User: How does this 94-residue minibinder sit on its target, a bacterial uroporphyrin-III C-methyltransferase?

Target: MTQIWTKRAYAEAHANDGTRILVDRVWPRGVSKHDLNIAAWEKDVAPSKDLRQWFNHDPGKWDEFRDAYFAELDKRRDAVERIAGQVREGRVTLIYGAKDERHNNAVALKDYLERRSVT

Starting design: MDEKFEELVEALEDIKEKFKKVGDDEDALDDLLDELNDVYSASDLIEDKEKKKEVDKIVDEIQDLMYLVFFKMNGIKLTKEIYNKYGNKYGLYQ

The two are predicted to dock like this:
């Protein structure tokens, strides 16, 4: 089973996380390179600035955010495929900074990647 | 309003000067990331509609500079190609 995890940048890194990939546009505040322990930073899969500002962490906008973000991801095939390639090799944990653990870009990206793996 | 934008520009220019002088010291590079996060947070508070284009460009510069710092932290040499992609449009040629 392909397993894509999401984890806040401020949560402790664990060996079970597999390949840790930062998917935010900015580096998480106050987290050292050592503590973040990422294998890659794929900033090009992060939501556009305008989309992030419009969403502004509002759970009431989640469905609209997710659909708009999927449209952005359709245009970023190289970055998406780099992550998908890592998922085929083992567990990937998408690292994000948002406080809302249910309604954030990493959760939407996970959903996007899982839909593309269904045949 | 204009005063906050000018303070943001000055703070970012100070960070760029530190970046030009920083070597491979991970503590110094971590400090730069913290400073960049500070100016990023300040940029997010600017609501001046007339300055939106300028603020957007500064935000892009902050984000690209964070990426350059990340490359240095990982021992990736900042080649001419990397500067062309993430640095030259901000005056970072080395």
């Amino acid at each position: 089973m392909t397993q894509i995890w999401t984890k806040r940048a401020y949560a402790e890194a664990h060996a079970n996380d597999g390949t840790r990939i930062l998917v935010d546009r900015v580096w998480p505040r106050g987290v050292s390179k050592h503590d973040l322990n990422i294998a890659a930073w794929e900033k090009d899969v992060a939501p556009s600035k305008d989309l992030r500002q419009w969403f502004n962490h509002d759970p009431g906008k989640w469905d609209e955010f997710r659909d708009a973000y999927f449209a952005e991801l359709d245009k970023r095939r190289d970055a998406v495929e780099r992550i998908a390639g890592q998922v085929r090799e083992g567990r990937v944990t998408l690292i994000y900074g948002a406080k809302d653990e249910r309604h954030n870009n990493a959760v939407a990206l996970k959903d996007y990647l899982e839909r593309r793996s269904v045949t | 309003m204009d005063e906050k934008f000018e303070e943001l520009v000055e703070a970012l220019e100070d960070i760029k000067e530190k970046f030009k002088k920083v070597g491979d010291d991970e503590d110094a590079l971590d400090d730069l990331l913290d400073e960049l996060n500070d100016v990023y947070s300040a940029s997010d508070l600017i609501e001046d509609k007339e300055k939106k284009k300028e603020v957007d460009k500064i935000v892009d510069e902050i984000q690209d500079l964070m990426y350059l710092v990340f490359f240095k932290m990982n021992g990736i040499k900042l080649t001419k190609e990397i500067y062309n992609k993430y640095g030259n449009k901000y005056g970072l040629y080395q």

Model: Its second and third helices cover the target loop around Val26, Trp27 and Arg29, plus Trp41 on a strand. Acidic binder residues pair with target Arg29, Lys33, Lys43, Lys49 and Arg52. All structures and outcomes here are computed, not measured, so real binding may differ. Each mutant is made from, and compared with, the template, meaning the best binder so far.

User: What happens with tyrosine 40 to glutamate plus tyrosine 67 to tryptophan?

Model: Tyr40 touches target Val26 and hydrogen-bonds to Arg52; Tyr67 lies against target Trp41 and Lys43, hydrogen-bonding to the Trp41 backbone. Computed binding drops sharply. No reliable pose emerges, and neither edit can be blamed alone.

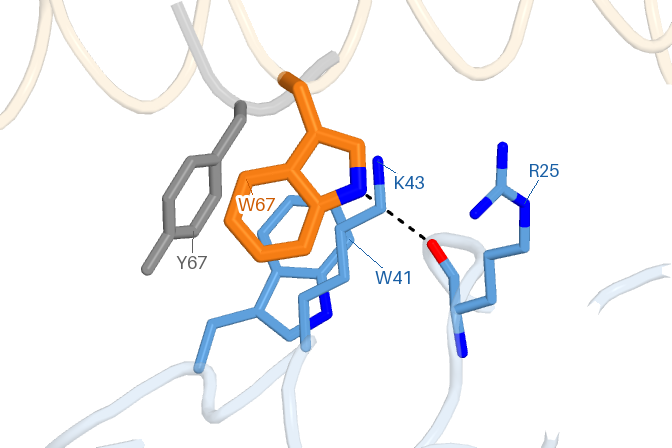
Tyrosine 67 to tryptophan near target Arg25, Trp41 and Lys43, with the old side chain gray, the new orange and target residues blue. Here and below, any dashes link polar atoms that lie close in one sampled model; the text goes by what most predictions agree on, which may be fewer bonds.

User: And aspartate 44 to asparagine with glutamine 63 to methionine?

Model: Asp44 forms a salt bridge with target Arg52, and Gln63 rests on target Arg25 and Val26. This mutant comes out far behind in the prediction, its placement uncertain. Losing the charge pair may contribute.

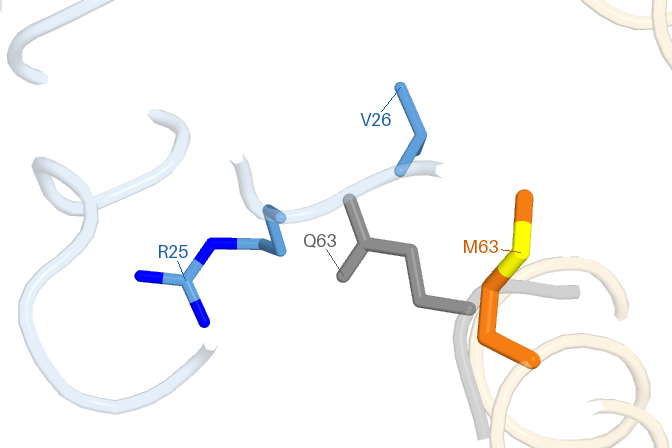
Glutamine 63 to methionine, overlaid on the template pose, near target Arg25 and Val26.

User: What about aspartate 34 to glutamine?

Model: Asp34 only grazes target Arg29 and Gly30. Computed binding is essentially unchanged, so the template stays. Gln34 gains a hydrogen bond to the Gly30 backbone, perhaps offset by one lost between binder Met73 and target Lys33.

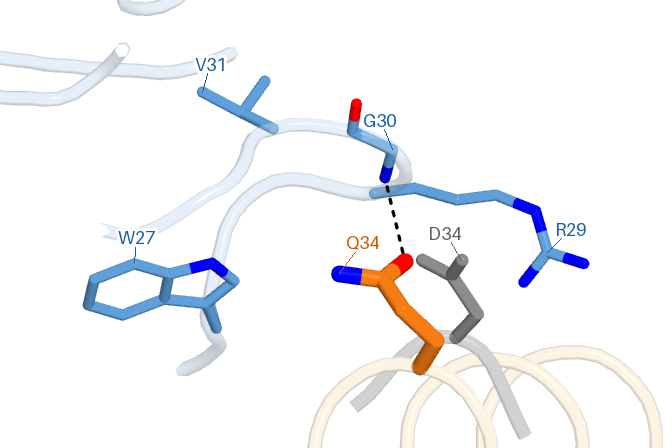
Aspartate 34 to glutamine near target Trp27, Arg29, Gly30 and Val31.

User: Tyrosine 67 to methionine?

Model: This removes the ring lying against target Trp41 and Lys43, and is predicted to destabilize the complex greatly. The binder has no dependable pose; a flexible chain probably replaces that flat surface poorly.

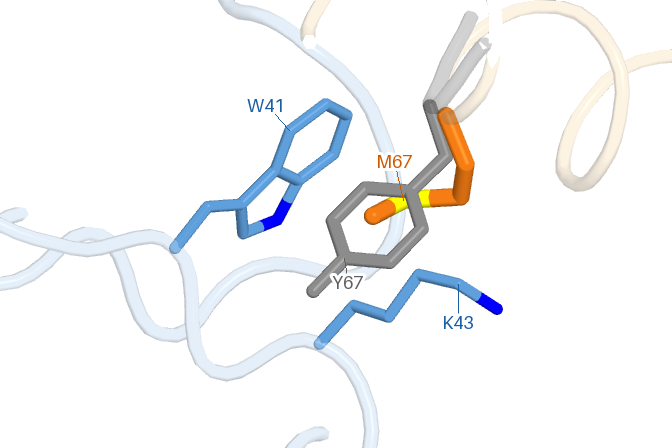
Tyrosine 67 to methionine, overlaid on the template pose, beside target Trp41 and Lys43.

User: Aspartate 44 to tryptophan with aspartate 56 to threonine?

Model: Asp44 pairs with target Arg52, and Asp56 with target Lys49, near the like-charged Asp50. The modelled interface deteriorates badly, leaving no clear arrangement. Removing two salt bridges at once is a plausible cause.

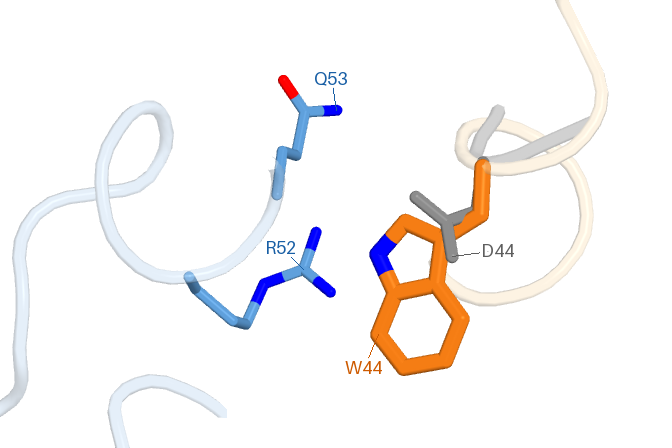
Aspartate 44 to tryptophan, overlaid on the template pose, near target Arg52 and Gln53.

User: How does methionine 73 to aspartate fare?

Model: Met73 leans on target Lys33 and hydrogen-bonds to it through its own backbone. Computed binding goes down, and the pose is uncertain. Methionine's long nonpolar chain may suit this spot better than a charge.

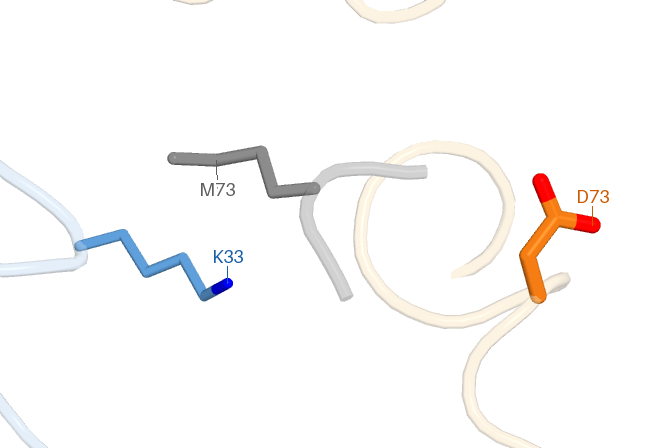
Methionine 73 to aspartate, overlaid on the template pose, beside target Lys33.

User: Aspartate 56 to asparagine plus phenylalanine 70 to alanine?

Model: Asp56 pairs with target Lys49, while Phe70 nestles against target Trp27, Ile38 and Trp41. The mutant falls far behind in the prediction, without a trustworthy pose. The lost charge, the lost ring or both could be responsible.

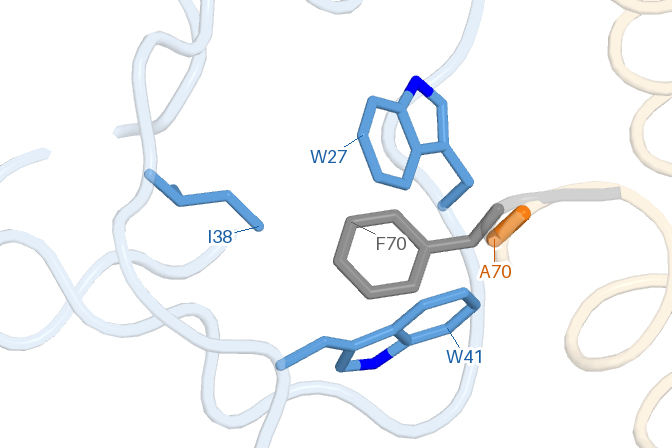
Phenylalanine 70 to alanine near target Trp27, Ile38 and Trp41.

User: And methionine 73 to glutamate?

Model: Replacing the methionine against target Lys33 this way is predicted to destabilize the complex. Glu73 forms a salt bridge with Lys33, but the binder shifts: its Asn37 trades a hydrogen bond to target Trp27 for one to Gly30, and target Arg29 pairs with binder Asp44 in place of Asp38. The rearrangement may cost more than the new pair offers.

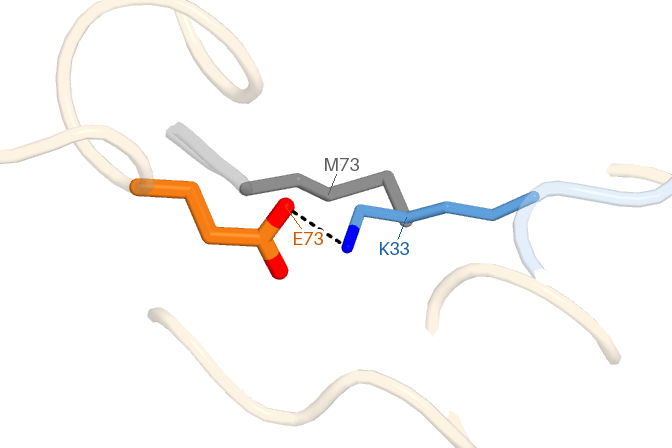
Methionine 73 to glutamate beside target Lys33, with the old binder overlaid on the new pose.

User: What about aspartate 30 to glutamate?

Model: Asp30 rests on target Ser32. The modelled interface improves, and this becomes the template. Glu30 keeps that contact and hydrogen-bonds to the target's Lys33 backbone, probably thanks to its extra reach. Binder Gln63 also gains a hydrogen bond to target Arg25.

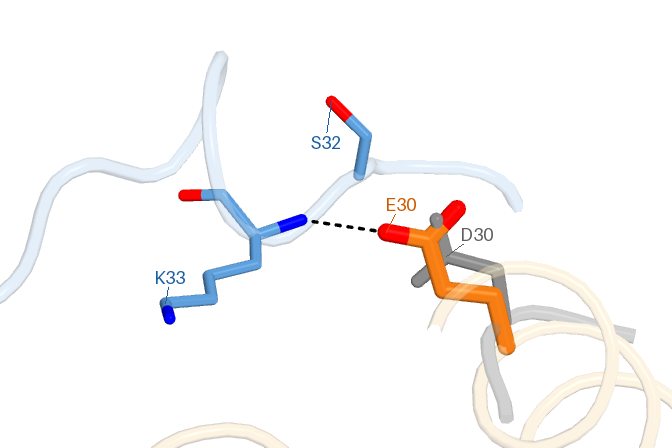
Aspartate 30 to glutamate near target Ser32 and Lys33.

User: Aspartate 34 to asparagine with valine 59 to alanine?

Model: Asp34 skims target Arg29 and Gly30, and Val59 touches target Lys49. Computed binding goes up, and both edits carry forward. Asn34 settles against Arg29 and hydrogen-bonds to the Gly30 backbone, while Ala59 still meets Lys49. A snugger fit around Arg29 may help, but neither edit is isolated, and glutamine made that Gly30 bond without a net gain.

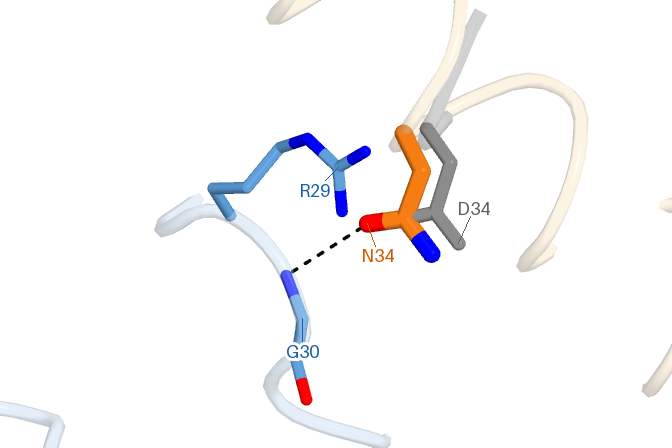
Aspartate 34 to asparagine near target Arg29 and Gly30.

User: Aspartate 44 to asparagine with aspartate 56 to glutamate?

Model: Asp44 now engages target Gln53 as well as Arg52, and Asp56 pairs with target Lys49. The modelled interface deteriorates severely. Asn44 holds no lasting contact, Glu56 makes only a backbone hydrogen bond with Lys49, and binder Asn34 lets go of the loop. The salt bridges probably depend on geometry as well as charge.

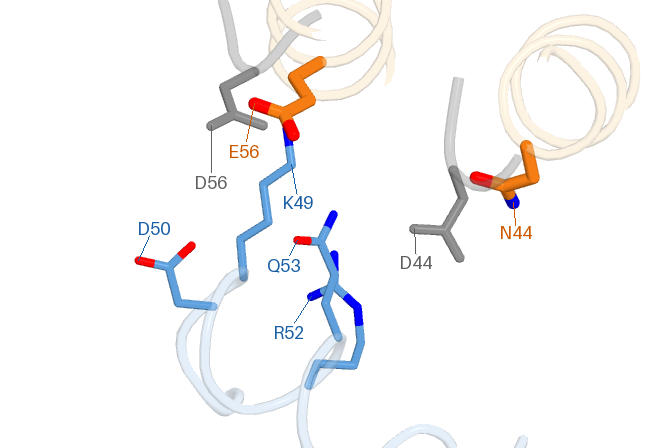
Aspartate 44 to asparagine and aspartate 56 to glutamate near target Lys49, Asp50, Arg52 and Gln53.

User: Leucine 33 to glutamate plus aspartate 38 to tyrosine?

Model: Leu33 covers target Trp27, and Asp38 pairs with target Arg29. Computed binding falls steeply, with no convincing pose. Putting charge against a nonpolar ring and removing a salt bridge could each hurt.

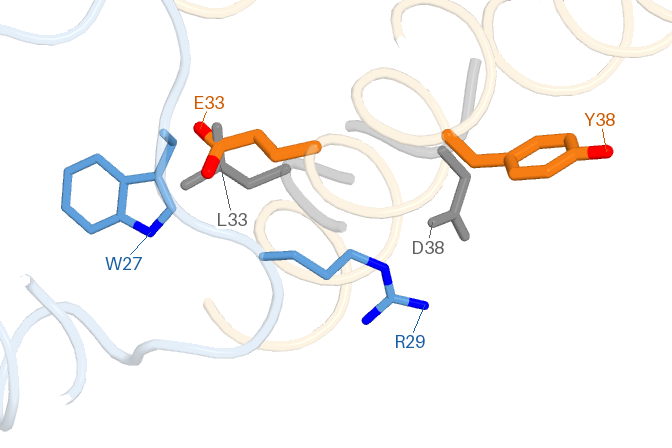
Leucine 33 to glutamate and aspartate 38 to tyrosine, overlaid on the template pose, near target Trp27 and Arg29.

User: Asparagine 37 to phenylalanine?

Model: Asn37 hydrogen-bonds to the target's Trp27 backbone and touches Arg29. The mutant comes out far behind in the prediction and cannot be placed reliably. This template may need that bond, or may lack room for a ring.

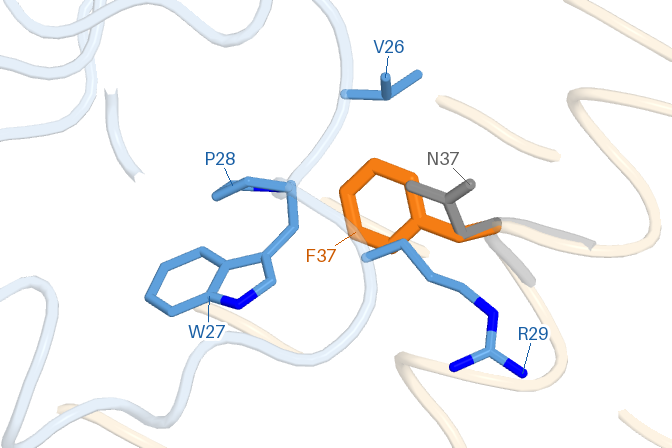
Asparagine 37 to phenylalanine, overlaid on the template pose, near target Val26, Trp27, Pro28 and Arg29.

User: How about tyrosine 67 to leucine?

Model: Tyr67 still lies on target Trp41 and Lys43. Computed binding goes down. Leu67 hardly reaches either, suggesting that being nonpolar is not enough.

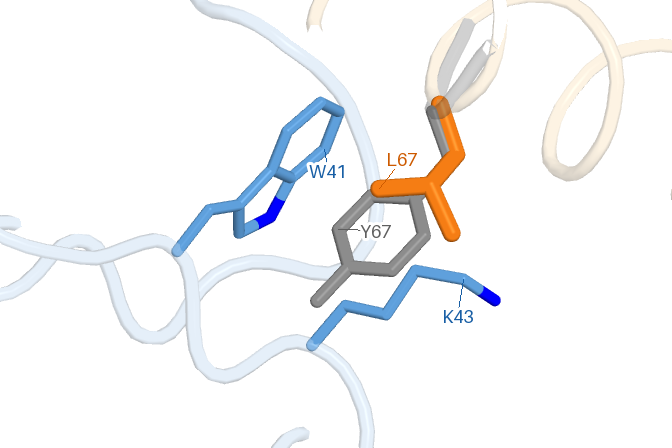
Tyrosine 67 to leucine beside target Trp41 and Lys43.

User: And tyrosine 67 to phenylalanine?

Model: This removes the hydroxyl that bonds to the target's Trp41 backbone. The prediction is about level, and the template keeps tyrosine. Phe67 still lies against Trp41 and Lys43, so the ring seems to matter more than the bond.

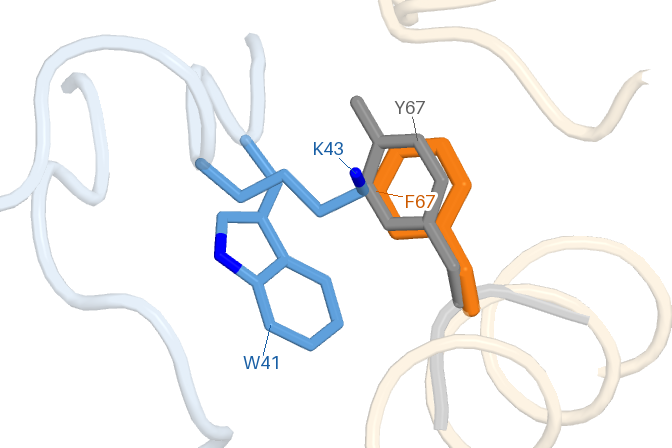
Tyrosine 67 to phenylalanine beside target Trp41 and Lys43.

User: Lysine 51 to leucine with phenylalanine 70 to tyrosine?

Model: Lys51 has no persistent target contact; Phe70 meets target Trp27, Ile38 and Trp41. The pair is predicted to stabilize the complex and joins the template. Leu51 stays off the interface, and Tyr70 touches just the two tryptophans, so the contacts do not explain the gain.

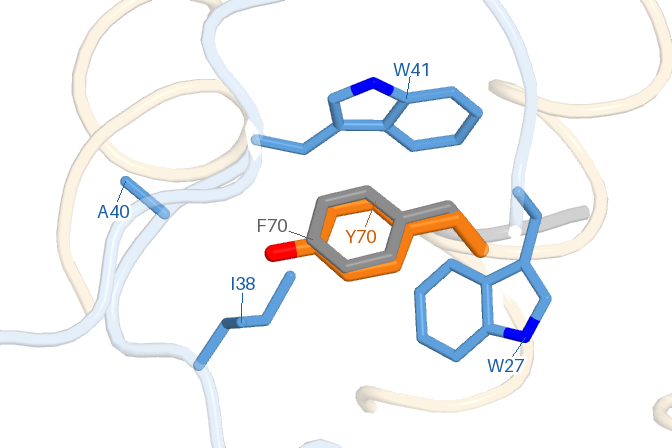
Phenylalanine 70 to tyrosine near target Trp27, Ile38, Ala40 and Trp41.

User: What does asparagine 37 to phenylalanine do on this template?

Model: Asn37 still bonds to the target's Trp27 backbone and touches Arg29. This time the mutant comes out ahead in the prediction and becomes the template. Phe37 trades the hydrogen bond for packing against target Val26 and Arg29. Only Leu51 and Tyr70 distinguish this from the earlier attempt, so one or both apparently make the ring acceptable.

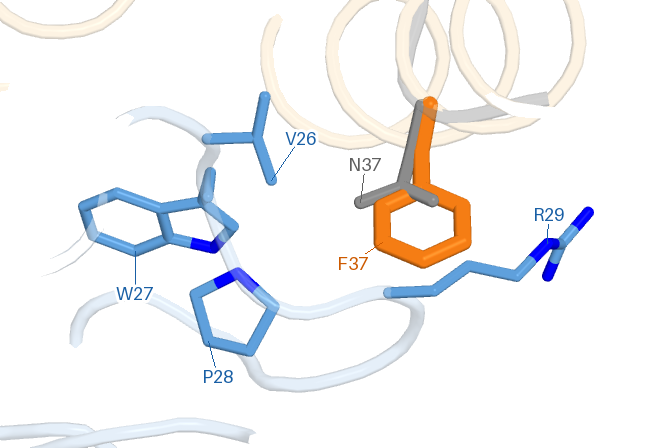
Asparagine 37 to phenylalanine near target Val26, Trp27, Pro28 and Arg29.

User: And tyrosine 70 to phenylalanine?

Model: Tyr70 rests on target Trp27 and Trp41. The edit is predicted to destabilize the complex strongly. Phe70 touches the same residues, so the contacts offer no explanation. Still, both mutants combining Phe37 with Phe70 fare badly, suggesting that Phe37 depends on Tyr70.

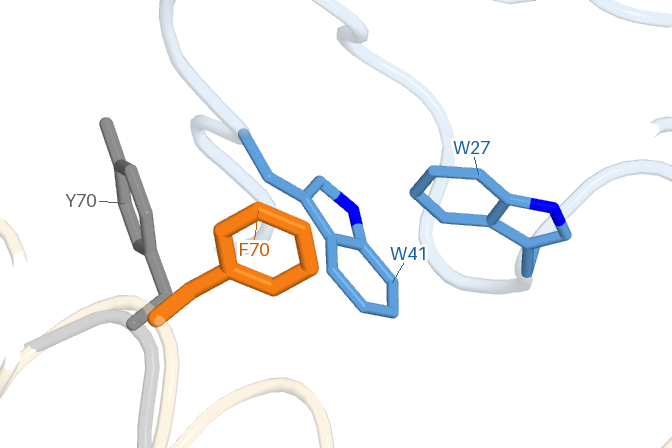
Tyrosine 70 to phenylalanine near target Trp27 and Trp41, with the old binder overlaid on the new pose.

User: Which design is best overall?

Model: The template carrying Glu30, Asn34, Phe37, Leu51, Ala59 and Tyr70 comes out far ahead of the start in the prediction, with a confidently modelled interface.

Its sequence is: MDEKFEELVEALEDIKEKFKKVGDDEDALEDLLNELFDVYSASDLIEDKELKKEVDKIADEIQDLMYLVYFKMNGIKLTKEIYNKYGNKYGLYQ

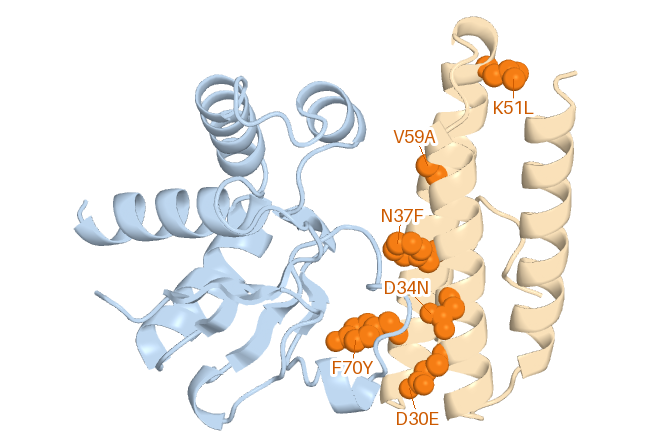
The final complex, with the target pale blue, the binder pale orange and side chains that differ from the start as orange spheres.

User: What does this target want from a binder?

Model: The predictions favor nonpolar and aromatic cover over target Val26, Trp27 and Trp41. The binder supplies it with Leu33, Tyr40, Met66, tyrosine or phenylalanine at 67, and Phe37 when accompanied by Tyr70.

Around that patch, they favor keeping binder aspartates 38, 44 and 56 opposite target Arg29, Arg52 and Lys49, though the evidence comes from paired edits. Glutamate at 30 reaches the target backbone, as does asparagine at 34, whose individual contribution is unresolved.

They disfavor methionine or leucine at 67, an acid in place of Met73, and Phe37 alongside Phe70.